# A nanobody against a LysR family helix-turn-helix protein

A helical glutamine sat at the middle of this site, within reach of several binder side chains at once. It belonged to a bacterial regulatory helix-turn-helix protein of the LysR family, from Pseudomonadota, possibly represented here by a single domain. Nothing was measured: the structures were computed, and each outcome reflects a predicted interface.

Target: MADSADIRFLLVIQDSGSLTAASRKLGLSPSAVTQRLQQLEKKLATRLVDRTARTLRFTEEGQLLCRRGADLIQQFDALFEHVRHRRGRLTHVLA

Starting nanobody: QVQLQESGGGLVQPGGSLRLSCAASGTGADLFYMGWYRQAPGKERELVASIIGSWNTYYAESVEGRFTISRDNVKNTLYLQMNSLKPEDTAMYYCRDYTTGSWGQGTQVTVSS

Co-folded model of the target and the binder:
């Protein structure tokens, strides 16, 4: 099952422009990045990244996942800020 | 680890514009997921805008249409373009790196006639 960590992983790849650059940002070997991407593509039964050219390119499905996934992450984080402001320092209470 | 330094604040008239910068440095600085926050006197710090990558942006309702968040990965710098400034935009503005949880020291914006 894909999750938010998978979305963040894909977004780092998109932002980095290459699997090698993404591997440095993620602290993984280039082969580990490739394997994780292949595992995600298998989970979703779709290609997310087109590797046929020298330049890293996202498929239409990959672009959709990045765009909608980023929106979800940002809304999730904004929600917690909204709750904190309504209740003051609620996060300190829960810690 | 990641160090963030804001600049570009100042005193400006209502209706004016300012561009804030946040320079990121240190090991692991990459501006992947960044945000601008502000804190007015006597109020809680609030999210103003955030960006993931170069294109995925979020804006608080109070600033949408007036403020633009952007980044320059070559300069390792996050920006906030603030147009049509209002007195209620007066605050200390902070940048945040969501990946590391780091905060900058802040830059003061004062909108007053």
């Amino acid at each position: 099952m894909a999750d938010s960590a998978d979305i963040r992983f894909l977004l780092v790849i998109q932002d980095s422009g290459s699997l090698t650059a993404a591997s440095r940002k993620l602290g993984l070997s280039p082969s580990a990045v490739t394997q994780r991407l292949q595992q995600l593509e298998k989970k979703l039964a779709t290609r997310l990244v087109d590797r046929t050219a020298r330049t890293l390119r996202f498929t239409e499905e990959g672009q959709l996942l990045c765009r909608r996934g980023a929106d979800l992450i940002q809304q999730f984080d904004a929600l917690f800020e909204h709750v904190r402001h309504r209740r003051g320092r609620l996060t300190h209470v829960l810690a | 680890q990641v160090q963030l330094q804001e600049s570009g604040g100042g005193l400006v008239q209502p209706g004016g514009s300012l561009r804030l910068s946040c320079a990121a440095s240190g090991t692991g600085a990459d501006l992947f997921y960044m945000g601008w926050y502000r804190q007015a006197p006597g109020k809680e710090r609030e999210l103003v805008a955030s960006i993931i990558g170069s294109w995925n942006t979020y804006y608080a309702e109070s600033v949408e249409g007036r403020f633009t968040i952007s980044r320059d990965n070559v300069k390792n710098t996050l920006y906030l373009q603030m147009n049509s400034l209002k007195p209620e935009d007066t605050a200390m503005y902070y940048c945040r790196d969501y990946t590391t949880g780091s905060w900058g020291q802040g830059t003061q914006v004062t909108v007053s006639s």

Numbering runs sequentially along each chain, without an antibody scheme. The glutamine was target Q74, which met binder Y33 of CDR1 and S50, I52, N56 and Y58 of CDR2. To one side, binder F32 covered target L11, V12 and D15, and framework R71 formed a salt bridge with D15. To the other, the framework reached target A78, E81 and H85. Each round altered the template, meaning the best design so far, and was compared with it.

Round 1. Y33F removed the hydroxyl from a CDR1 tyrosine that lay against target I73, Q74 and D77 and hydrogen-bonded to D77. Predicted binding was far weaker, and the model could not place the nanobody reliably. Phenylalanine keeps the ring but cannot donate to a carboxylate, so the bond to D77 probably mattered.

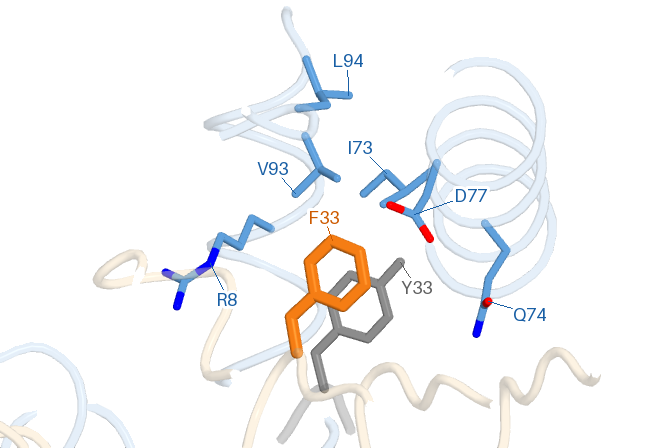
Y33F near target I73, Q74 and D77, with the old side chain gray, the new one orange and target residues blue. In every panel, a dashed line is a polar contact in that particular model; a bond that most other predictions lack is treated as absent in the text.

Round 2. T57S took a methyl group from a CDR2 residue that only grazed target Q74. The variant ranked worse, and its position on the target was uncertain. So slight a contact does not explain this, though the branched threonine may have helped hold the strand in shape.

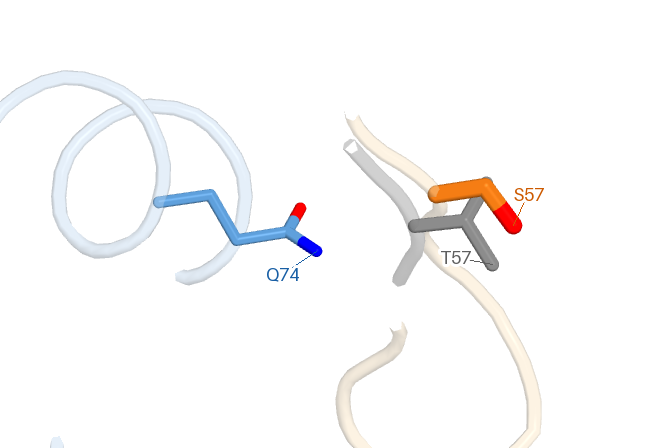
T57S beside target Q74.

Round 3. D30Y replaced a CDR1 aspartate that just brushed target K25. This was a far better predicted binder and became the template. The tyrosine lay against target V12, D15 and K25 and hydrogen-bonded to D15. Binder F32 traded its contact with D15 for one with target R8, and binder S54 gained a hydrogen bond to D15. The ring probably suited a mixed surface, covering valine and the lysine's aliphatic stem while offering a donor to the acid.

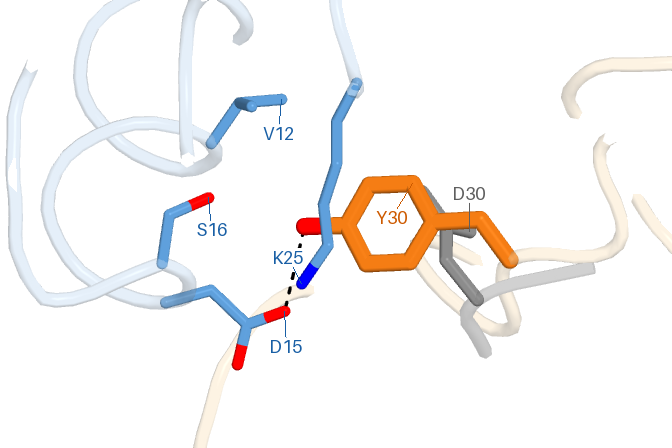
D30Y with target V12, D15, S16 and K25.

Round 4. W55S/Y98R changed two aromatics with marginal contacts, W55 in CDR2 near target Q14 and Y98 in CDR3 near target D77. The pair scored above the template and was carried forward. S55 made no lasting contact, whereas R98 formed a salt bridge with target E81. Binder N56 gained hydrogen bonds to target D71 and Q74, although some contacts elsewhere lapsed, including the bond from binder S54 to target D15. The new charge pair is an attractive explanation, but neither substitution was tried alone.

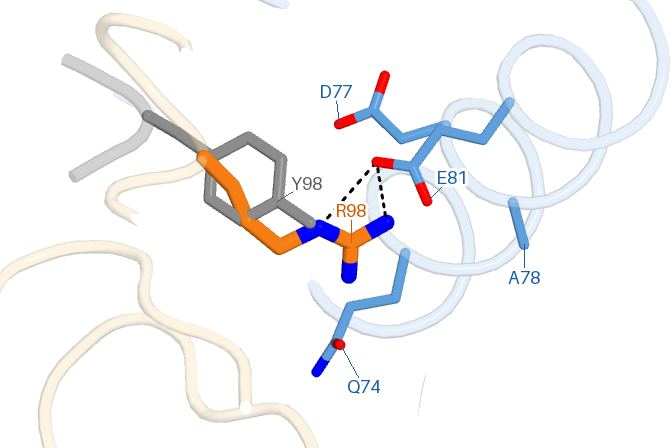
Y98R with target Q74, D77, A78 and E81.

Round 5. Y33Q/R96A replaced the tyrosine over target I73, Q74 and D77, along with a CDR3 arginine that paired with target E81 but sat close to the like charge of target R84. By the model, the result was far less likely to bind. Q33 hydrogen-bonded to target R8 and D77 without the ring's packing, and A96 had no steady partner. Binder I52 also lost target L11 and A70. Either the missing ring or the missing salt bridge could have been responsible.

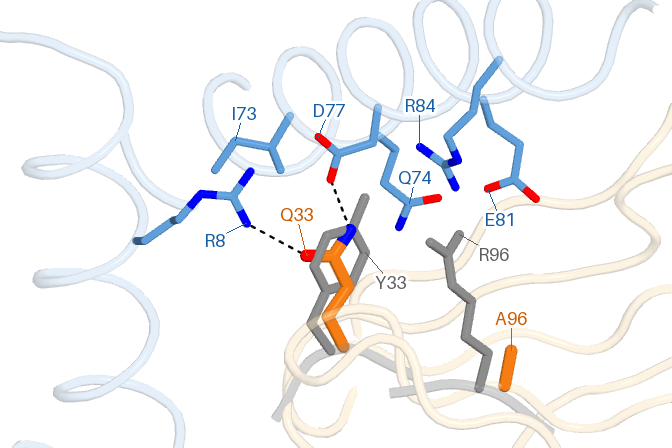
Y33Q/R96A with target R8, I73, Q74, D77, E81 and R84.

Round 6. G53H put a side chain on a CDR2 glycine that lightly touched target D15. It ranked far worse, with no dependable binding arrangement. There may have been too little room for histidine, or the loop may have needed a backbone conformation that favors glycine.

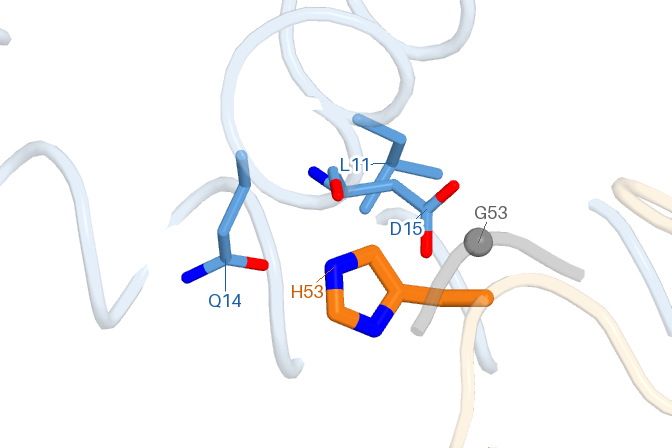
G53H near target L11, Q14 and D15.

Round 7. F32L/Y33W altered neighboring CDR1 rings, the first on target R8, L11 and V12, the second on I73, Q74 and D77. The design scored far below the template. L32 kept the same partners as the phenylalanine. W33 still covered I73 and D77 but hydrogen-bonded to Q74 instead of D77, and a new salt bridge from binder R98 to D77 did not rescue it. Losing the tyrosine's bond would fit round 1, although the smaller leucine may also have contributed.

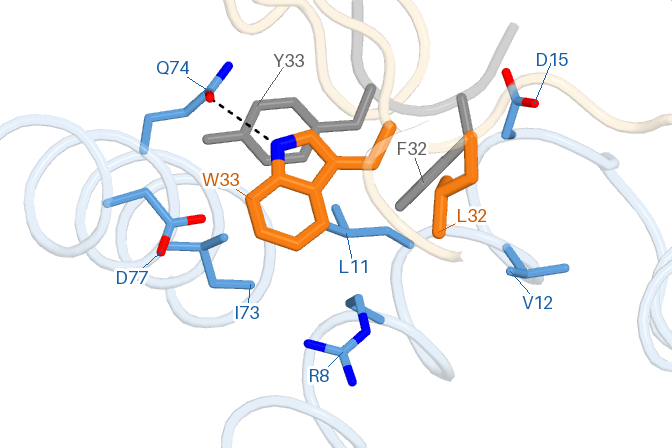
F32L/Y33W with target R8, L11, V12, I73, Q74 and D77.

Round 8. Y30D/I52F restored aspartate in place of the tyrosine on target V12, D15 and K25, and enlarged the CDR2 isoleucine nestled among target L11, A70, I73 and Q74. Predicted binding fell sharply. D30 retained only a glancing contact with K25. F52 kept the isoleucine's partners, but binder Y33 lost target I73, perhaps through crowding. Undoing the gain of round 3 could account for much of the drop, so the effect of F52 remained unclear.

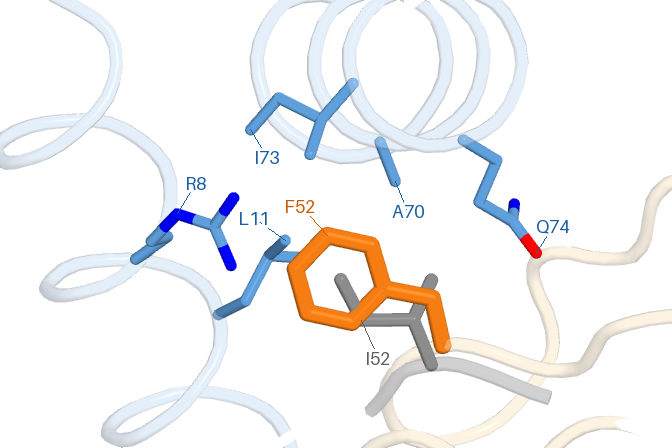
I52F among target L11, A70, I73 and Q74.

Round 9. Y33Q, this time alone, replaced the tyrosine that covered target I73 and Q74 and bonded to D77. It was a far poorer predicted binder. Glutamine preserved a hydrogen bond to D77 but lost the packing, so this substitution was enough to cause a large drop without R96A. Taken with Y33F, it suggested that the position benefited from having both ring and donor.

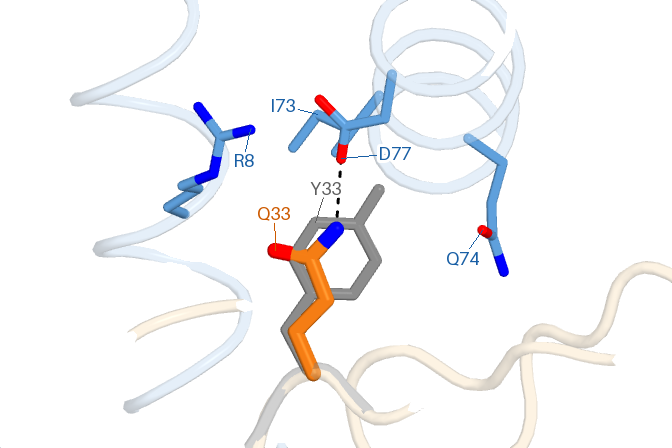
Y33Q with target R8, I73, Q74 and D77.

Round 10. Y30E put glutamate where tyrosine had rested on target V12 and K25 and bonded to D15. The variant ranked worse. E30 touched only K25, and binder F32 moved from target R8 back to D15. An acid might seem a good match for the lysine, but it left V12 without the ring and could not donate to D15, which probably outweighed any attraction.

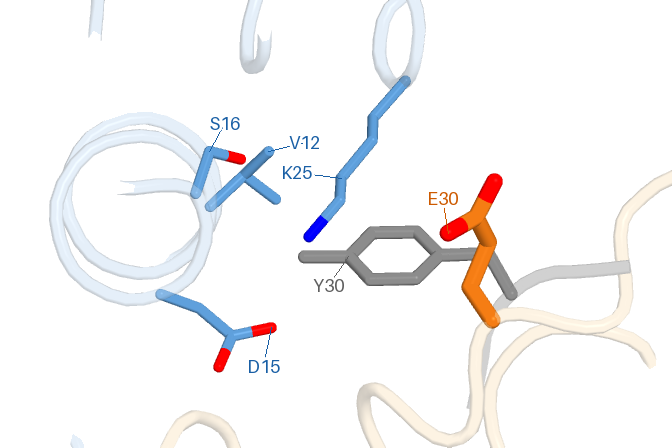
Y30E with target V12, D15, S16 and K25.

Round 11. S54Y/T57S changed two CDR2 residues, a serine against target D15 and the threonine skimming Q74. Together they scored below the template. Y54 made only slight contact with D15, and S57 stayed marginal to Q74. Binder N56 lost hydrogen bonds to target D71 and Q74, while the backbone of binder I51 gained one to Q74. Since T57S had already been unfavorable alone, the tyrosine could not be assigned the blame.

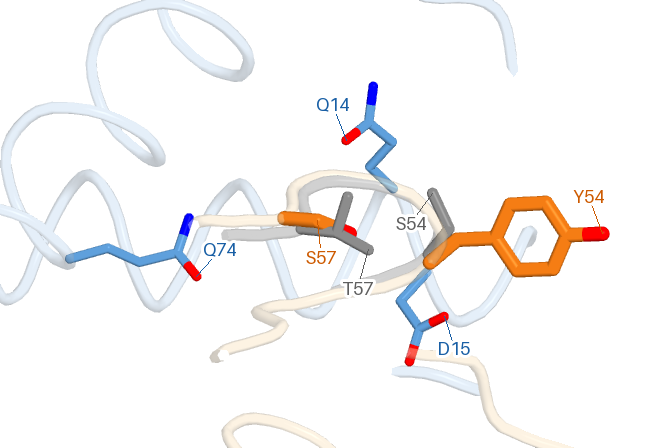
S54Y/T57S with target Q14, D15 and Q74.

Round 12. S54D made the serine against target D15 acidic. Predicted binding was essentially unchanged, and the template was retained. D54 sat near the like charge of D15, and binder F32, Y33 and I52 each gave up some packing. The contacts do not explain why this cost so little, though solvent may have screened the charges.

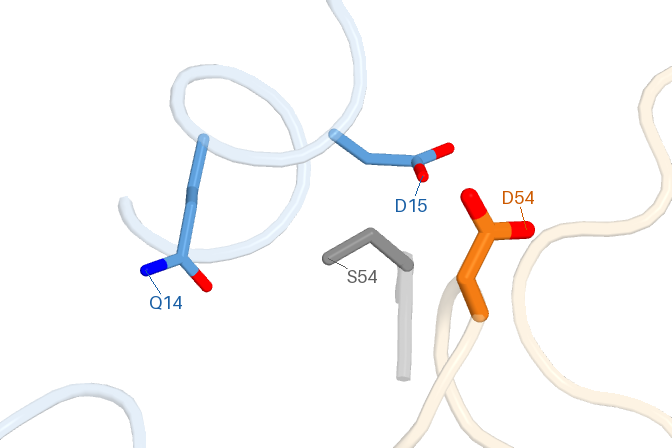
S54D beside target Q14 and D15.

Round 13. I52E introduced a charge in place of the isoleucine among target L11, A70, I73 and Q74. The model judged it far less likely to bind and found no convincing placement. This patch was largely nonpolar, and burying a carboxylate there would probably cost its hydration with little in return.

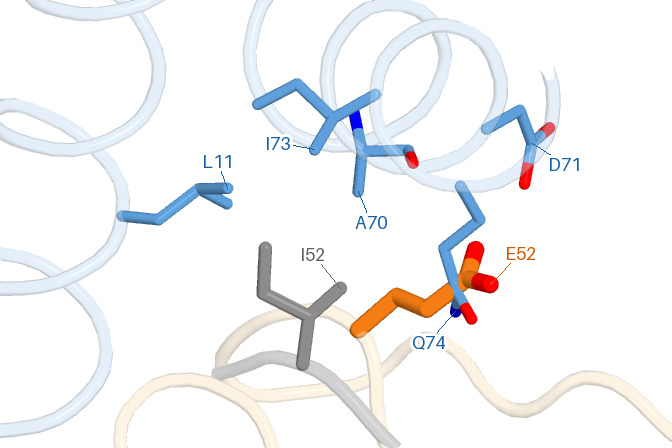
I52E laid onto the earlier design's pose, with target L11, A70, D71, I73 and Q74.

Round 14. I52T/G53S changed the same isoleucine on target L11, A70, I73 and Q74, together with the glycine at the edge of target D15. This ranked far worse, again without a trustworthy complex. Threonine offers less nonpolar surface, and serine could have constrained the turn, but the two effects could not be separated.

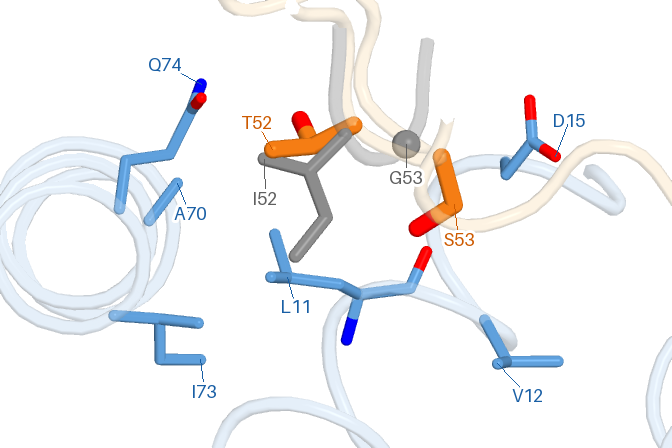
I52T/G53S laid onto the earlier design's pose, with target L11, V12, D15, A70, I73 and Q74.

Round 15. N56Y replaced a CDR2 asparagine that touched target A70 and hydrogen-bonded to D71 and Q74. Predicted binding was stronger, and this became the template. Y56 spread across target L11, Q14, C66, R67 and A70, hydrogen-bonded to Q14 and kept the backbone bond to Q74. The backbone of binder I51 also bonded to Q74. The broader coverage apparently more than repaid the loss of the asparagine's side-chain bonds.

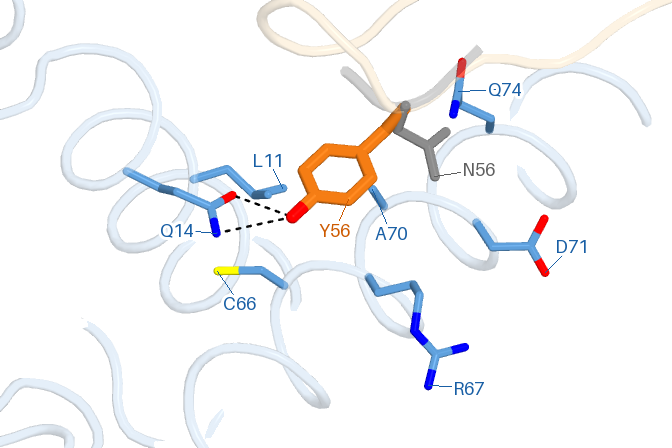
N56Y with target L11, Q14, C66, R67, A70, D71 and Q74.

Round 16. Y33S shortened the tyrosine on target I73, Q74 and D77 to a serine. It was a poorer predicted binder. S33 scarcely reached D77, and the nanobody shifted: binder Y58 found hydrogen bonds to target A70 and D71, while binder I51 and Y56 lost their backbone bonds to Q74. A hydroxyl on so short a side chain apparently could not stand in for tyrosine, although the new bonds may have softened the loss.

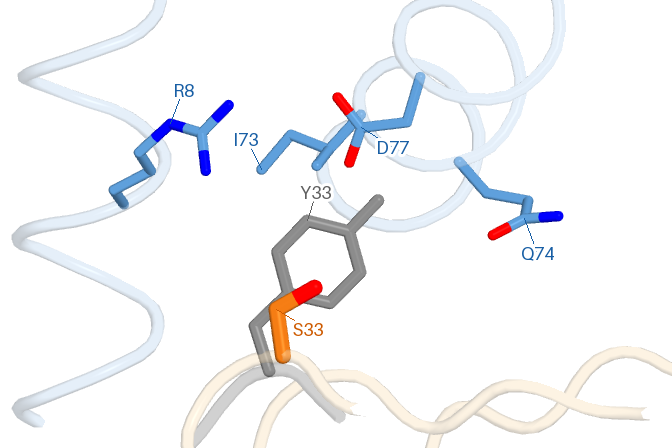
Y33S with target R8, I73, Q74 and D77.

Round 17. Y30R/Y56S replaced two tyrosines, one on target V12, D15 and K25, the other across L11, Q14, C66, R67 and A70. The variant scored far below the template. R30 touched only K25 and formed no salt bridge with D15. S56 made much the same contacts as the earlier asparagine, with target A70, D71 and Q74. Losing both rings probably explained the drop, though their shares were unknown.

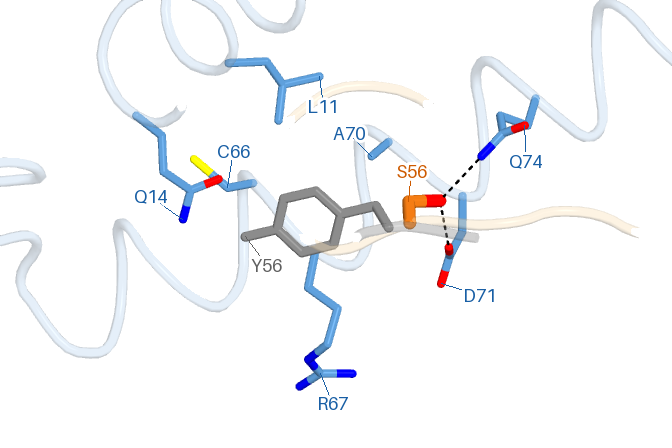
Y56S with target L11, Q14, C66, R67, A70, D71 and Q74.

Round 18. G53R/R98N changed the glycine skirting target D15 and the CDR3 arginine paired with target E81. Predicted binding was far weaker. R53 did make a salt bridge with D15 and a hydrogen bond to target Q14, but N98 held no steady contact. Binder Y37 lost its hydrogen bond to E81, and binder I52 lost target I73. A weakened hold on E81, a disturbed CDR2 or both may have outweighed the new contacts.

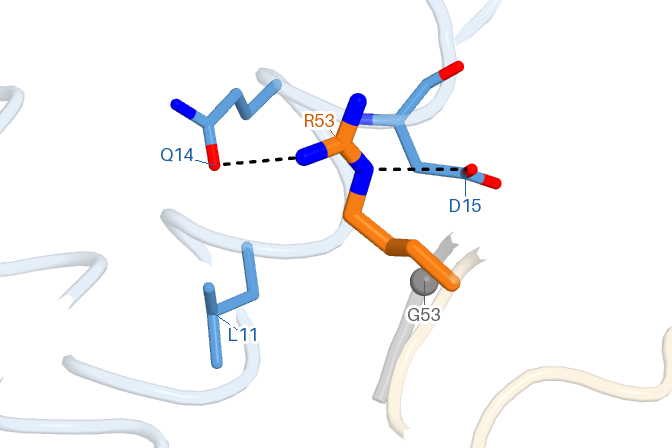
G53R with target L11, Q14 and D15.

The best design came from round 15 and carried D30Y/W55S/Y98R/N56Y. It ranked far better than the start, with a confidently predicted interface.

Final nanobody: QVQLQESGGGLVQPGGSLRLSCAASGTGAYLFYMGWYRQAPGKERELVASIIGSSYTYYAESVEGRFTISRDNVKNTLYLQMNSLKPEDTAMYYCRDRTTGSWGQGTQVTVSS

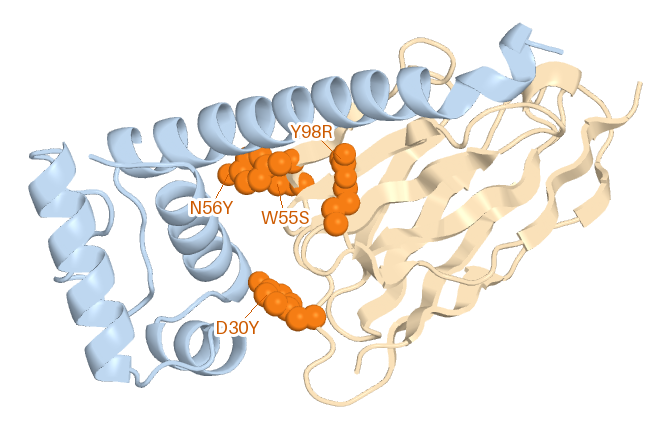
The final complex, with the target pale blue, the binder pale orange and side chains that differ from the start as orange spheres.

For this target, the predictions favored tyrosines that both covered helical surface and bonded to a polar residue: binder Y30 over target V12 and K25 with a bond to D15, Y33 over I73 and Q74 with a bond to D77, and Y56 over L11, C66, R67 and A70 with a bond to Q14. Between them, the predictions favored a nonpolar side chain at binder 52, with isoleucine the best supported. Binder F32 covered target L11 and V12, and CDR2 hydrogen bonds held target Q74. Binder R96 and R98 complemented target E81, though their individual contributions were never isolated.

The predictions argued against replacing binder Y33, against charged residues at 30, and against an acid at 52. Binder G53 and T57 were best left alone despite their slight contacts, since every variant that changed either ranked worse, whereas position 54 tolerated aspartate. Designs that traded a tyrosine's packing for polar contacts alone were consistently poorer predicted binders.